Biochemist: The target is an acyl carrier protein from Rhodobacterales, with this sequence: MPNDLIHHALTSEIAARRPDIDAAALRDPAATLNDLGIDSLMVVDLIMEFAERYGADLETVLDGVEPPQSLADFTALLSTFQQKAA

The starting binder is a nanobody, numbered straight along its chain: QVQLVESGGGLVQAGGSLRLSCAASGRTSGIYAMGWFRQAPGKERESVAAIFRLLGITHYADSVKGRFTISRDNSKNTVYLQMNSLKPEDTAVYYCAAGSNRRDLLAGLYAYWGQGTQVTVSS

Predicted structure:
């Protein structure tokens, strides 16, 4: 499933930055970023990393968007970065 | 390039409030991060607050959490710093800074700086 691949890519980048976070906790899409100890600066870093990776224009993909609160929210946001298929 | 103009500084008694403004002009498209720094006499400049403009994600120094609030008005390319419960130790020159990439926000290495506005909190 496309969201499964994006979820895996996201959690791989989180694990690279925070190897102290329990891998089992990262598999739960309902886990909140706050409970995982993922701070706001890391959220911005990950957003910009994936925007560059997927070639997304930040002004377009973030228009009207609220900051993600869970891994599921984050995955859903990142899936919009990829939706640029003609 | 980008010009930053701070305003709203002044003299206030301890416990009081001030609101700083920083207006950005010039080539502001692609400015994603803005922040406030301060420097007291004889001290190193320190980060106070920062905002990722597109999502409104904020970050605060521990010494100001719960007292200061950074906010934005993207239609005016302006950020604000609401400073409540001011203390004499908040006395400093406050600088606005802006940057266009994630390293600016993460490292506090902003490319554009304002001239500063003096905040003085009397006991």
């Amino acid at each position: 499933m496309p969201n499964d691949l994006i979820h895996h890519a996201l959690t791989s980048e989180i694990a690279a930055r925070r190897p102290d976070i329990d891998a089992a906790a990262l598999r739960d899409p309902a886990a909140t970023l706050n409970d995982l100890g993922i701070d706001s600066l890391m959220v911005v870093d990950l957003i910009m990393e994936f925007a560059e990776r997927y070639g997304a224009d930040l002004e377009t993909v973030l228009d009207g968007v609220e900051p993600p609160q869970s891994l599921a929210d984050f995955t859903a946001l990142l899936s919009t970065f990829q939706q640029k298929a003609a | 390039q980008v010009q930053l103009v701070e305003s709203g500084g002044g003299l206030v008694q301890a416990g009081g409030s001030l609101r700083l403004s920083c207006a950005a002009s010039g080539r502001t498209s692609g400015i994603y991060a803005m922040g406030w720094f301060r420097q007291a006499p004889g001290k190193e400049r320190e980060s106070v607050a920062a905002i990722f403009r597109l999502l409104g994600i904020t970050h605060y120094a521990d010494s100001v959490k719960g007292r200061f609030t950074i906010s934005r008005d993207n239609s005016k390319n302006t950020v604000y710093l609401q400073m409540n419960s001011l203390k004499p130790e908040d006395t400093a020159v406050y600088y606005c800074a802006a940057g266009s990439n994630r390293r600016d926000l993460l490292a506090g290495l902003y490319a554009y700086w304002g001239q500063g506005t003096q905040v003085t909190v009397s006991s």

Structural biologist: The structures here are all modelled, so every effect on binding is a prediction, not a measurement.

Biochemist: The first step is I57R, in the binder's CDR2 loop, where Ile57 rests against the target's Ser40, Val44 and Pro67. Is this change predicted to make the binder stickier?

Structural biologist: No, less sticky in the prediction, so the starting design remains the incumbent. The variant cannot be placed on the target with confidence. Probably a long, charged arginine is a poor match for the largely nonpolar patch that isoleucine covers.

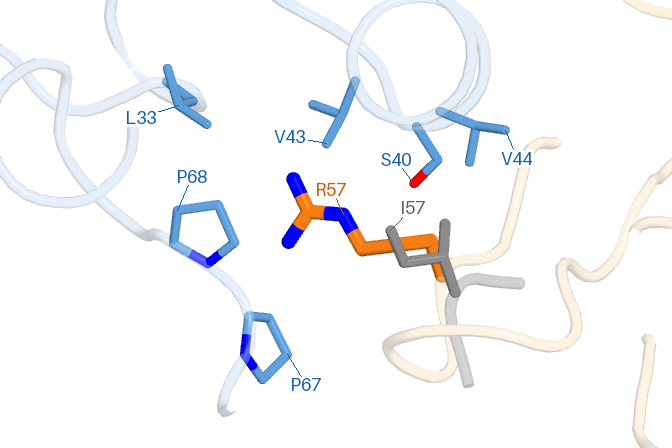
I57R is shown with target Leu33, Ser40, Val43, Val44, Pro67 and Pro68, with the old side chain gray, the new one orange and the target's residues blue. Each close-up shows one of several predicted models, with close polar atoms joined by dashes; a bond that most other predictions lack is treated as absent in the text.

Biochemist: Phe52, also in CDR2, lies against the target's Val44 and Leu62. Is F52Y worth making?

Structural biologist: Probably not; binding is predicted to fall, and Phe52 stays. No reliable bound arrangement emerges. Tyrosine adds only a hydroxyl, but that group may crowd these aliphatic neighbours or lose its water without finding a hydrogen-bond partner.

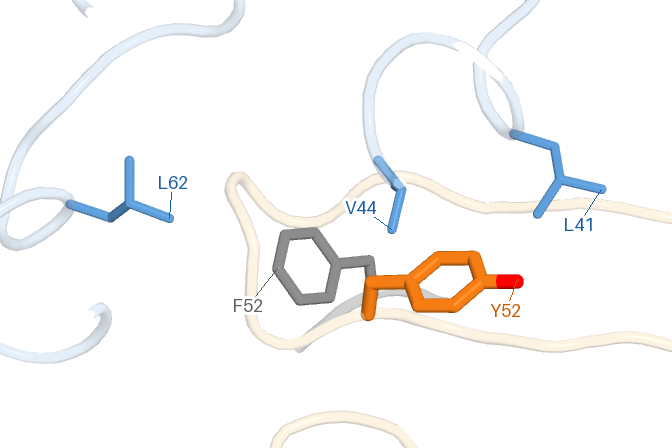
F52Y is shown with target Leu41, Val44 and Leu62.

Biochemist: In the binder's CDR3, Leu105 only grazes the target's Leu41 and Val44. Could you tell me whether L105M is expected to give the target a stronger partner than the incumbent?

Structural biologist: No, an equivalent one is predicted, so the change is not kept. Methionine does settle more fully against both residues, but exchanging one greasy side chain for another seems to bring no net benefit here.

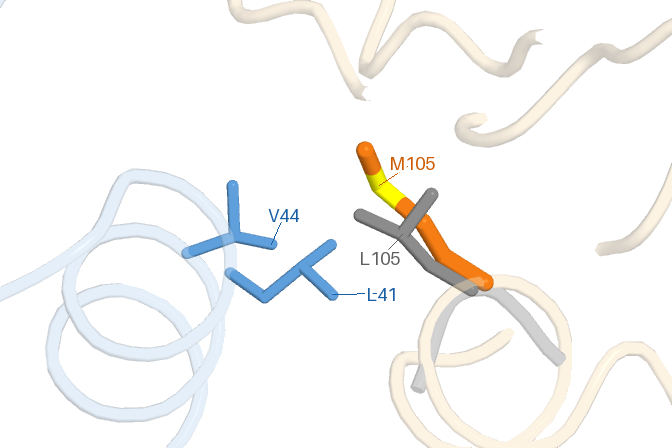
L105M is shown with target Leu41 and Val44.

Biochemist: Back to the binder's Phe52, on the target's Val44 and Leu62. I'd welcome your opinion on whether F52L pushes the predicted affinity up or down.

Structural biologist: Down, by the prediction, and the incumbent stands. Where this variant sits is uncertain. Leucine is still hydrophobic, which suggests that the size or flat shape of the ring matters too.

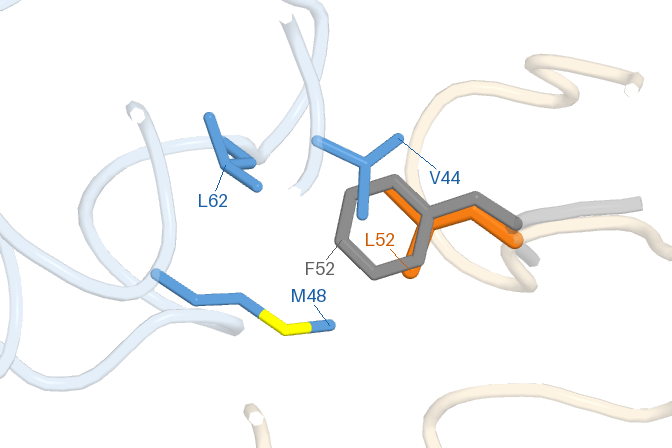
F52L is shown with target Val44, Met48 and Leu62.

Biochemist: F52N puts an amide in place of that same ring, next to the target's Val44 and Leu62. Is it expected to increase affinity?

Structural biologist: No; a decrease is expected, again without a trustworthy model of the complex. Asparagine is both smaller and polar. Taken together, the replacements suggest that this spot favors a large, wholly nonpolar side chain, and Phe52 is retained.

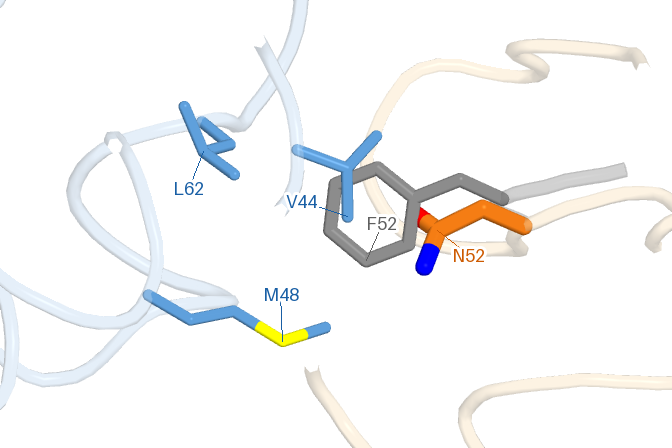
F52N is shown with target Val44, Met48 and Leu62.

Biochemist: Arg53 in CDR2 forms a salt bridge with the target's Glu59. How does the R53L variant stack up against the incumbent?

Structural biologist: Ahead of it on predicted binding, so R53L is carried forward. The salt bridge is gone and Leu53 makes no lasting contact with the target, so the contacts don't explain the gain. In general, though, a salt bridge can be worth little, because both charges give up water to form it.

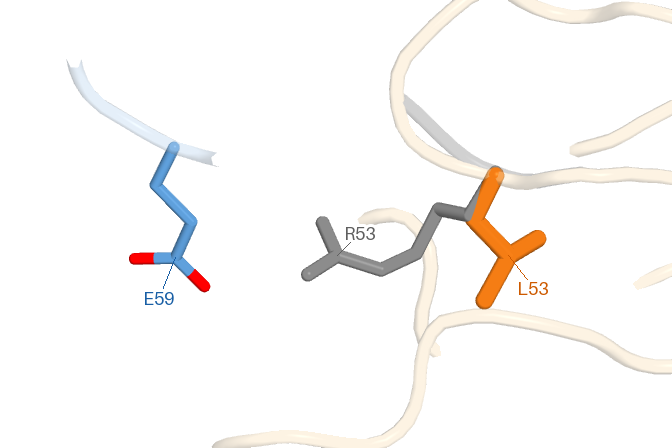
R53L is shown with target Glu59.

Biochemist: The next step pairs F52L with R102F. In the incumbent, Phe52 touches the target's Val44 and Leu62, while Arg102 in CDR3 leans on the target's Met48 and forms a salt bridge with its Glu52. Do these changes make the modelled binder stickier?

Structural biologist: No, it is predicted to be less sticky, and neither is kept. There is no dependable structure to read new contacts from. F52L is unfavorable on its own and could account for the loss, so this says little about R102F.

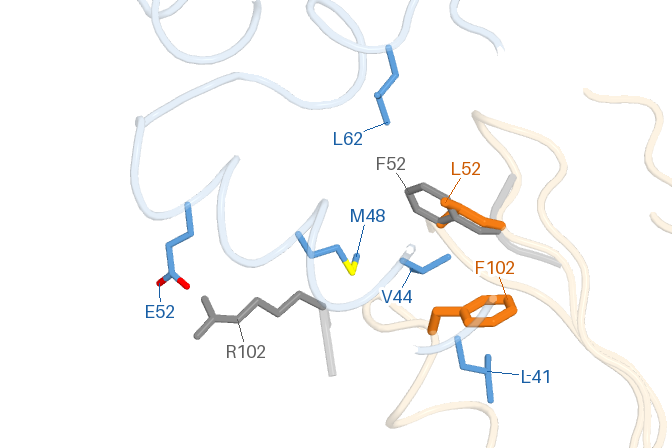
R102F and F52L are shown with target Leu41, Val44, Met48, Glu52 and Leu62, with the variant laid onto the earlier design's pose.

Biochemist: What about L55K with L106K? Leu55 in CDR2 meets the target's Leu62 and Val65, and Leu106 in CDR3 meets its Leu41 and Asp45. Worth it?

Structural biologist: Probably not; binding is predicted to fall sharply, and both leucines stay. The modelling finds no convincing way to seat this variant. Putting charges against nonpolar surface is the likely cost, even with the target's Asp45 nearby, but the blame cannot be divided between the two changes.

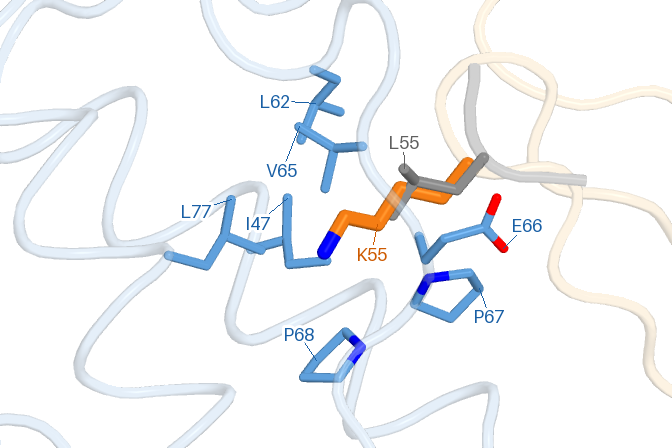
L55K is shown with target Ile47, Leu62, Val65, Glu66, Pro67, Pro68 and Leu77, with the variant laid onto the earlier design's pose.

Biochemist: His59 in CDR2 touches the target's Leu41, and the binder's Leu106 touches both that residue and the target's Asp45. Would H59W together with L106M give the target a stronger partner than the incumbent?

Structural biologist: Yes, a stronger partner is predicted, and both changes are carried forward. Trp59 and Met106 meet the same target residues as their predecessors. A broader ring and a more flexible chain may fit better around the target's Leu41, though neither change can be credited alone.

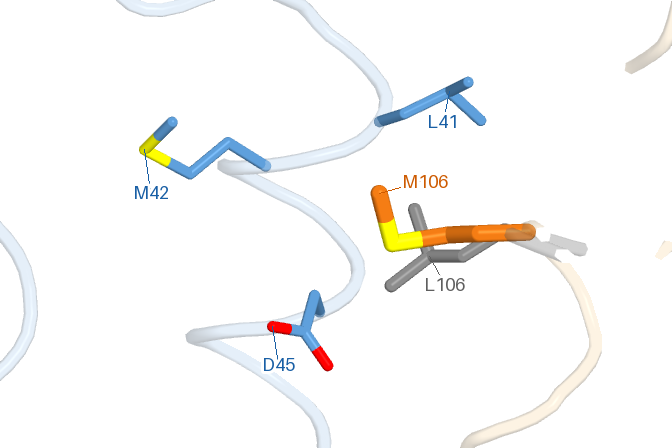
L106M is shown with target Leu41, Met42 and Asp45.

Biochemist: Thr58 in CDR2 makes a backbone hydrogen bond to the target's Ser40. In your view, does T58H push affinity up or down?

Structural biologist: Neither direction, it seems from the prediction, so Thr58 stays. Histidine keeps the hydrogen bond, as one might expect of a main-chain interaction. Elsewhere, the binder's Leu55 reaches the target's Pro67 and the binder's Arg102 gains a salt bridge to the target's Asp45, with no evident benefit.

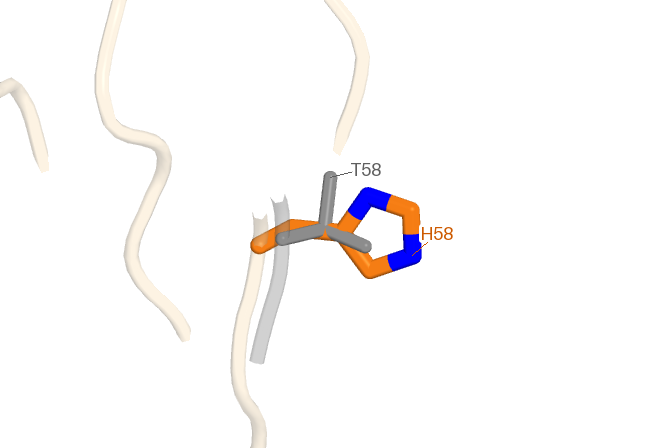
T58H is shown, with no target residue close enough to be drawn.

Biochemist: In the incumbent, Arg102 now only brushes the target's Met48. Is R102M expected to increase affinity?

Structural biologist: Yes, a large increase is expected, and this variant becomes the incumbent. Met102 nestles against Leu41 and Val44 on a target helix. Other binder contacts shift as well: Phe52 gains the target's Met48, and Arg103 lies against the target's Leu41 and forms a salt bridge with its Asp45. Meanwhile the binder's Leu54, Leu105 and Met106 lose touch with the target's Glu59, Met48 and Asp45, respectively.

My inference is that methionine fills a nonpolar site that suits arginine poorly, while the neighbouring Arg103 supplies a positive charge where the target has a partner for it.

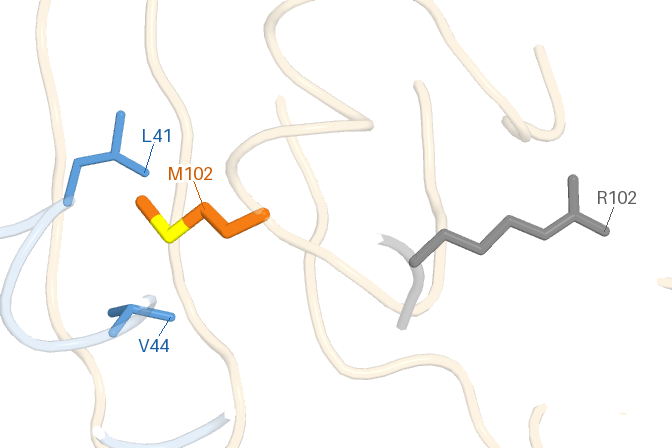
R102M is shown with target Leu41 and Val44, with the old binder laid onto the new pose.

Biochemist: Leu54 in CDR2 sits against the target's Leu58 and Leu62. How does the L54I variant compare with the incumbent?

Structural biologist: Behind it on predicted binding, so Leu54 stays. Isoleucine touches the same leucines, so the contacts alone don't account for the loss. It branches closer to the backbone, and that shape may fit this helical surface less comfortably.

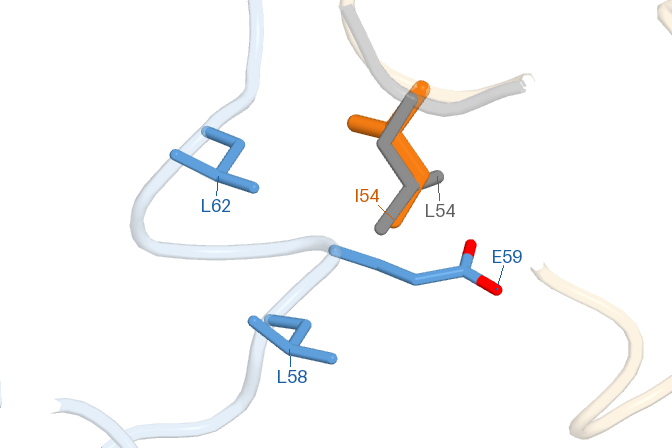
L54I is shown with target Leu58, Glu59 and Leu62.

Biochemist: Asn101 in CDR3 has no consistent contact with the target. Does N101M make the binder stickier in the model?

Structural biologist: No, it is predicted to be about equally sticky, and the change is dropped. Met101 does reach the target's Met48. Perhaps that contact only just repays the cost of holding a flexible side chain still.

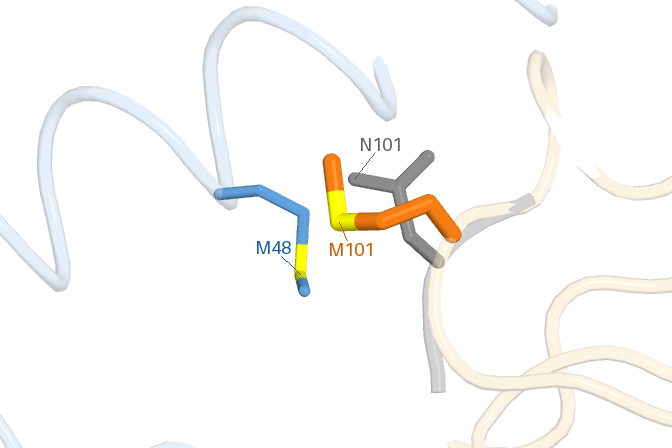
N101M is shown with target Met48.

Biochemist: Consider the binder's Thr58 again, with its backbone hydrogen bond to the target's Ser40. Is T58Q worthwhile?

Structural biologist: Not for binding; no difference is expected, and the incumbent stands. Glutamine makes the same backbone bond, and its side chain apparently adds nothing.

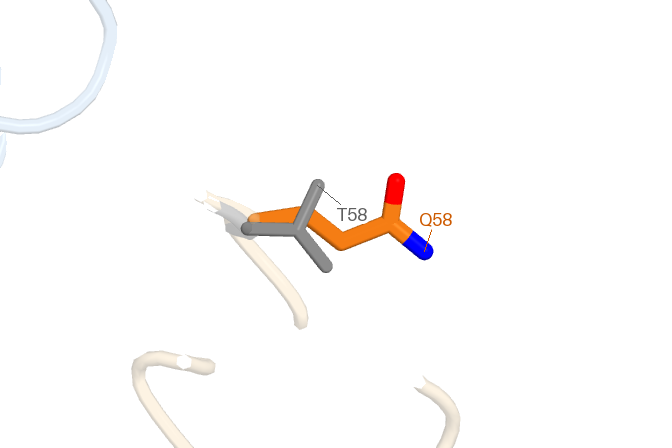
T58Q is shown, with no target residue near enough to appear.

Biochemist: T58E puts a negative charge on that same binder position, the one bonded to the target's Ser40. Can you say whether it gives the target a stronger partner?

Structural biologist: No, an equivalent one by the prediction, so threonine remains. The backbone bond survives again. With histidine, glutamine and glutamate all tolerated, this position seems to contribute through its main chain.

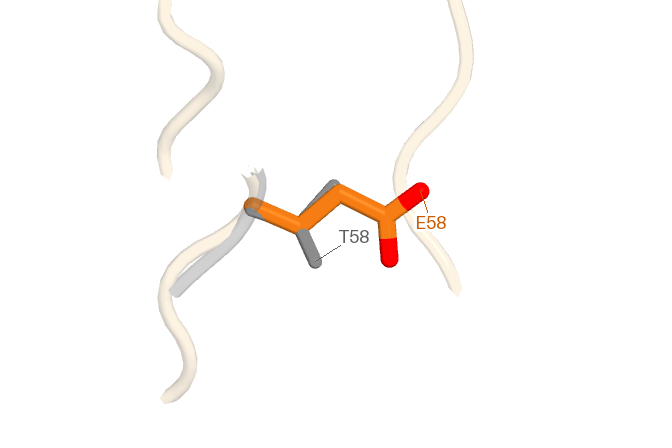
T58E is shown, with no target residue within drawing range.

Biochemist: Tyr110 in CDR3 makes no persistent contact with the target. Which way would you expect Y110D to push affinity?

Structural biologist: Neither way, according to the prediction, and it is not adopted. Asp110 also stays clear of the target, which is probably why trading a ring for a charge matters so little.

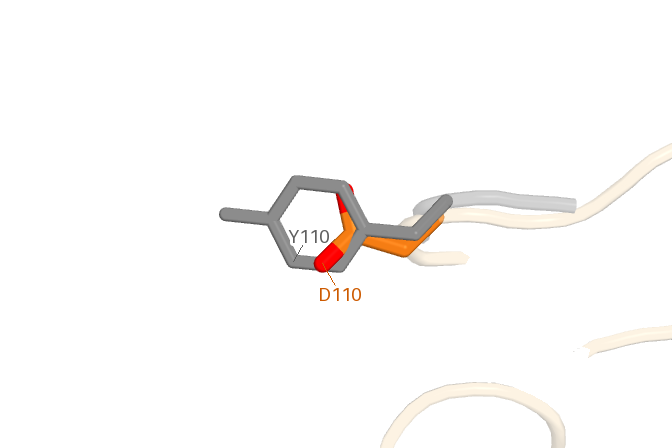
Y110D is shown, with no target residue close enough to include.

Biochemist: Which design comes out best overall?

Structural biologist: The one carrying R53L, H59W, R102M and L106M. It is predicted to bind far better than the starting nanobody, and its interface is modelled with confidence. Its sequence is: QVQLVESGGGLVQAGGSLRLSCAASGRTSGIYAMGWFRQAPGKERESVAAIFLLLGITWYADSVKGRFTISRDNSKNTVYLQMNSLKPEDTAVYYCAAGSNMRDLMAGLYAYWGQGTQVTVSS

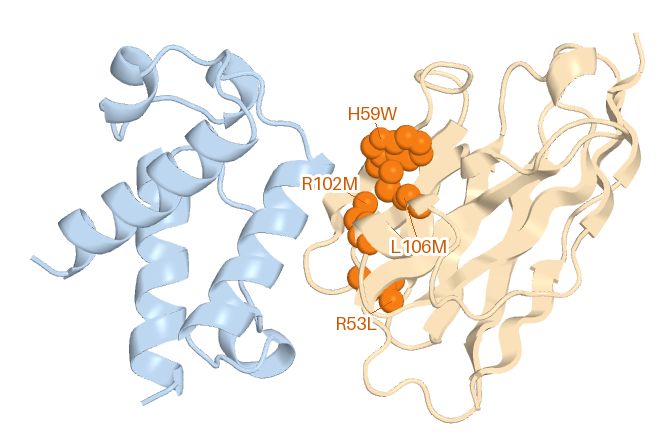
The whole final complex is shown with the target pale blue, the binder pale orange and the side chains that differ from the start as orange spheres.

Biochemist: So what does this target want from a binder?

Structural biologist: The predictions favor well-shaped nonpolar side chains over the target's helical residues Leu41, Val44, Met48, Leu58 and Leu62 and its loop residues Val65 and Pro67. On the binder, CDR2 supplies much of this, with an unsubstituted ring at Phe52, leucines at 54 and 55, and isoleucine at 57. Position 58 offers a backbone hydrogen bond and accepts varied side chains. Tyr32 in CDR1 also touches the target's Leu58, though no step tests it.

In CDR3, the predictions favor methionine at 102, with Arg103 beside it pairing with the target's Asp45. The binder's Trp59 and Met106 are favored as a pair, although only Met106 is among the final contacts, and Leu53 is favored over arginine for reasons the contacts leave open.

They argue against replacing the binder's Phe52 with something smaller or more polar, swapping Leu54 for isoleucine, and putting positive charge at 57 or at 55 and 106 together. An extra contact is no guarantee either: methionine at binder position 101 or 105 touches more of the target without improving predicted binding.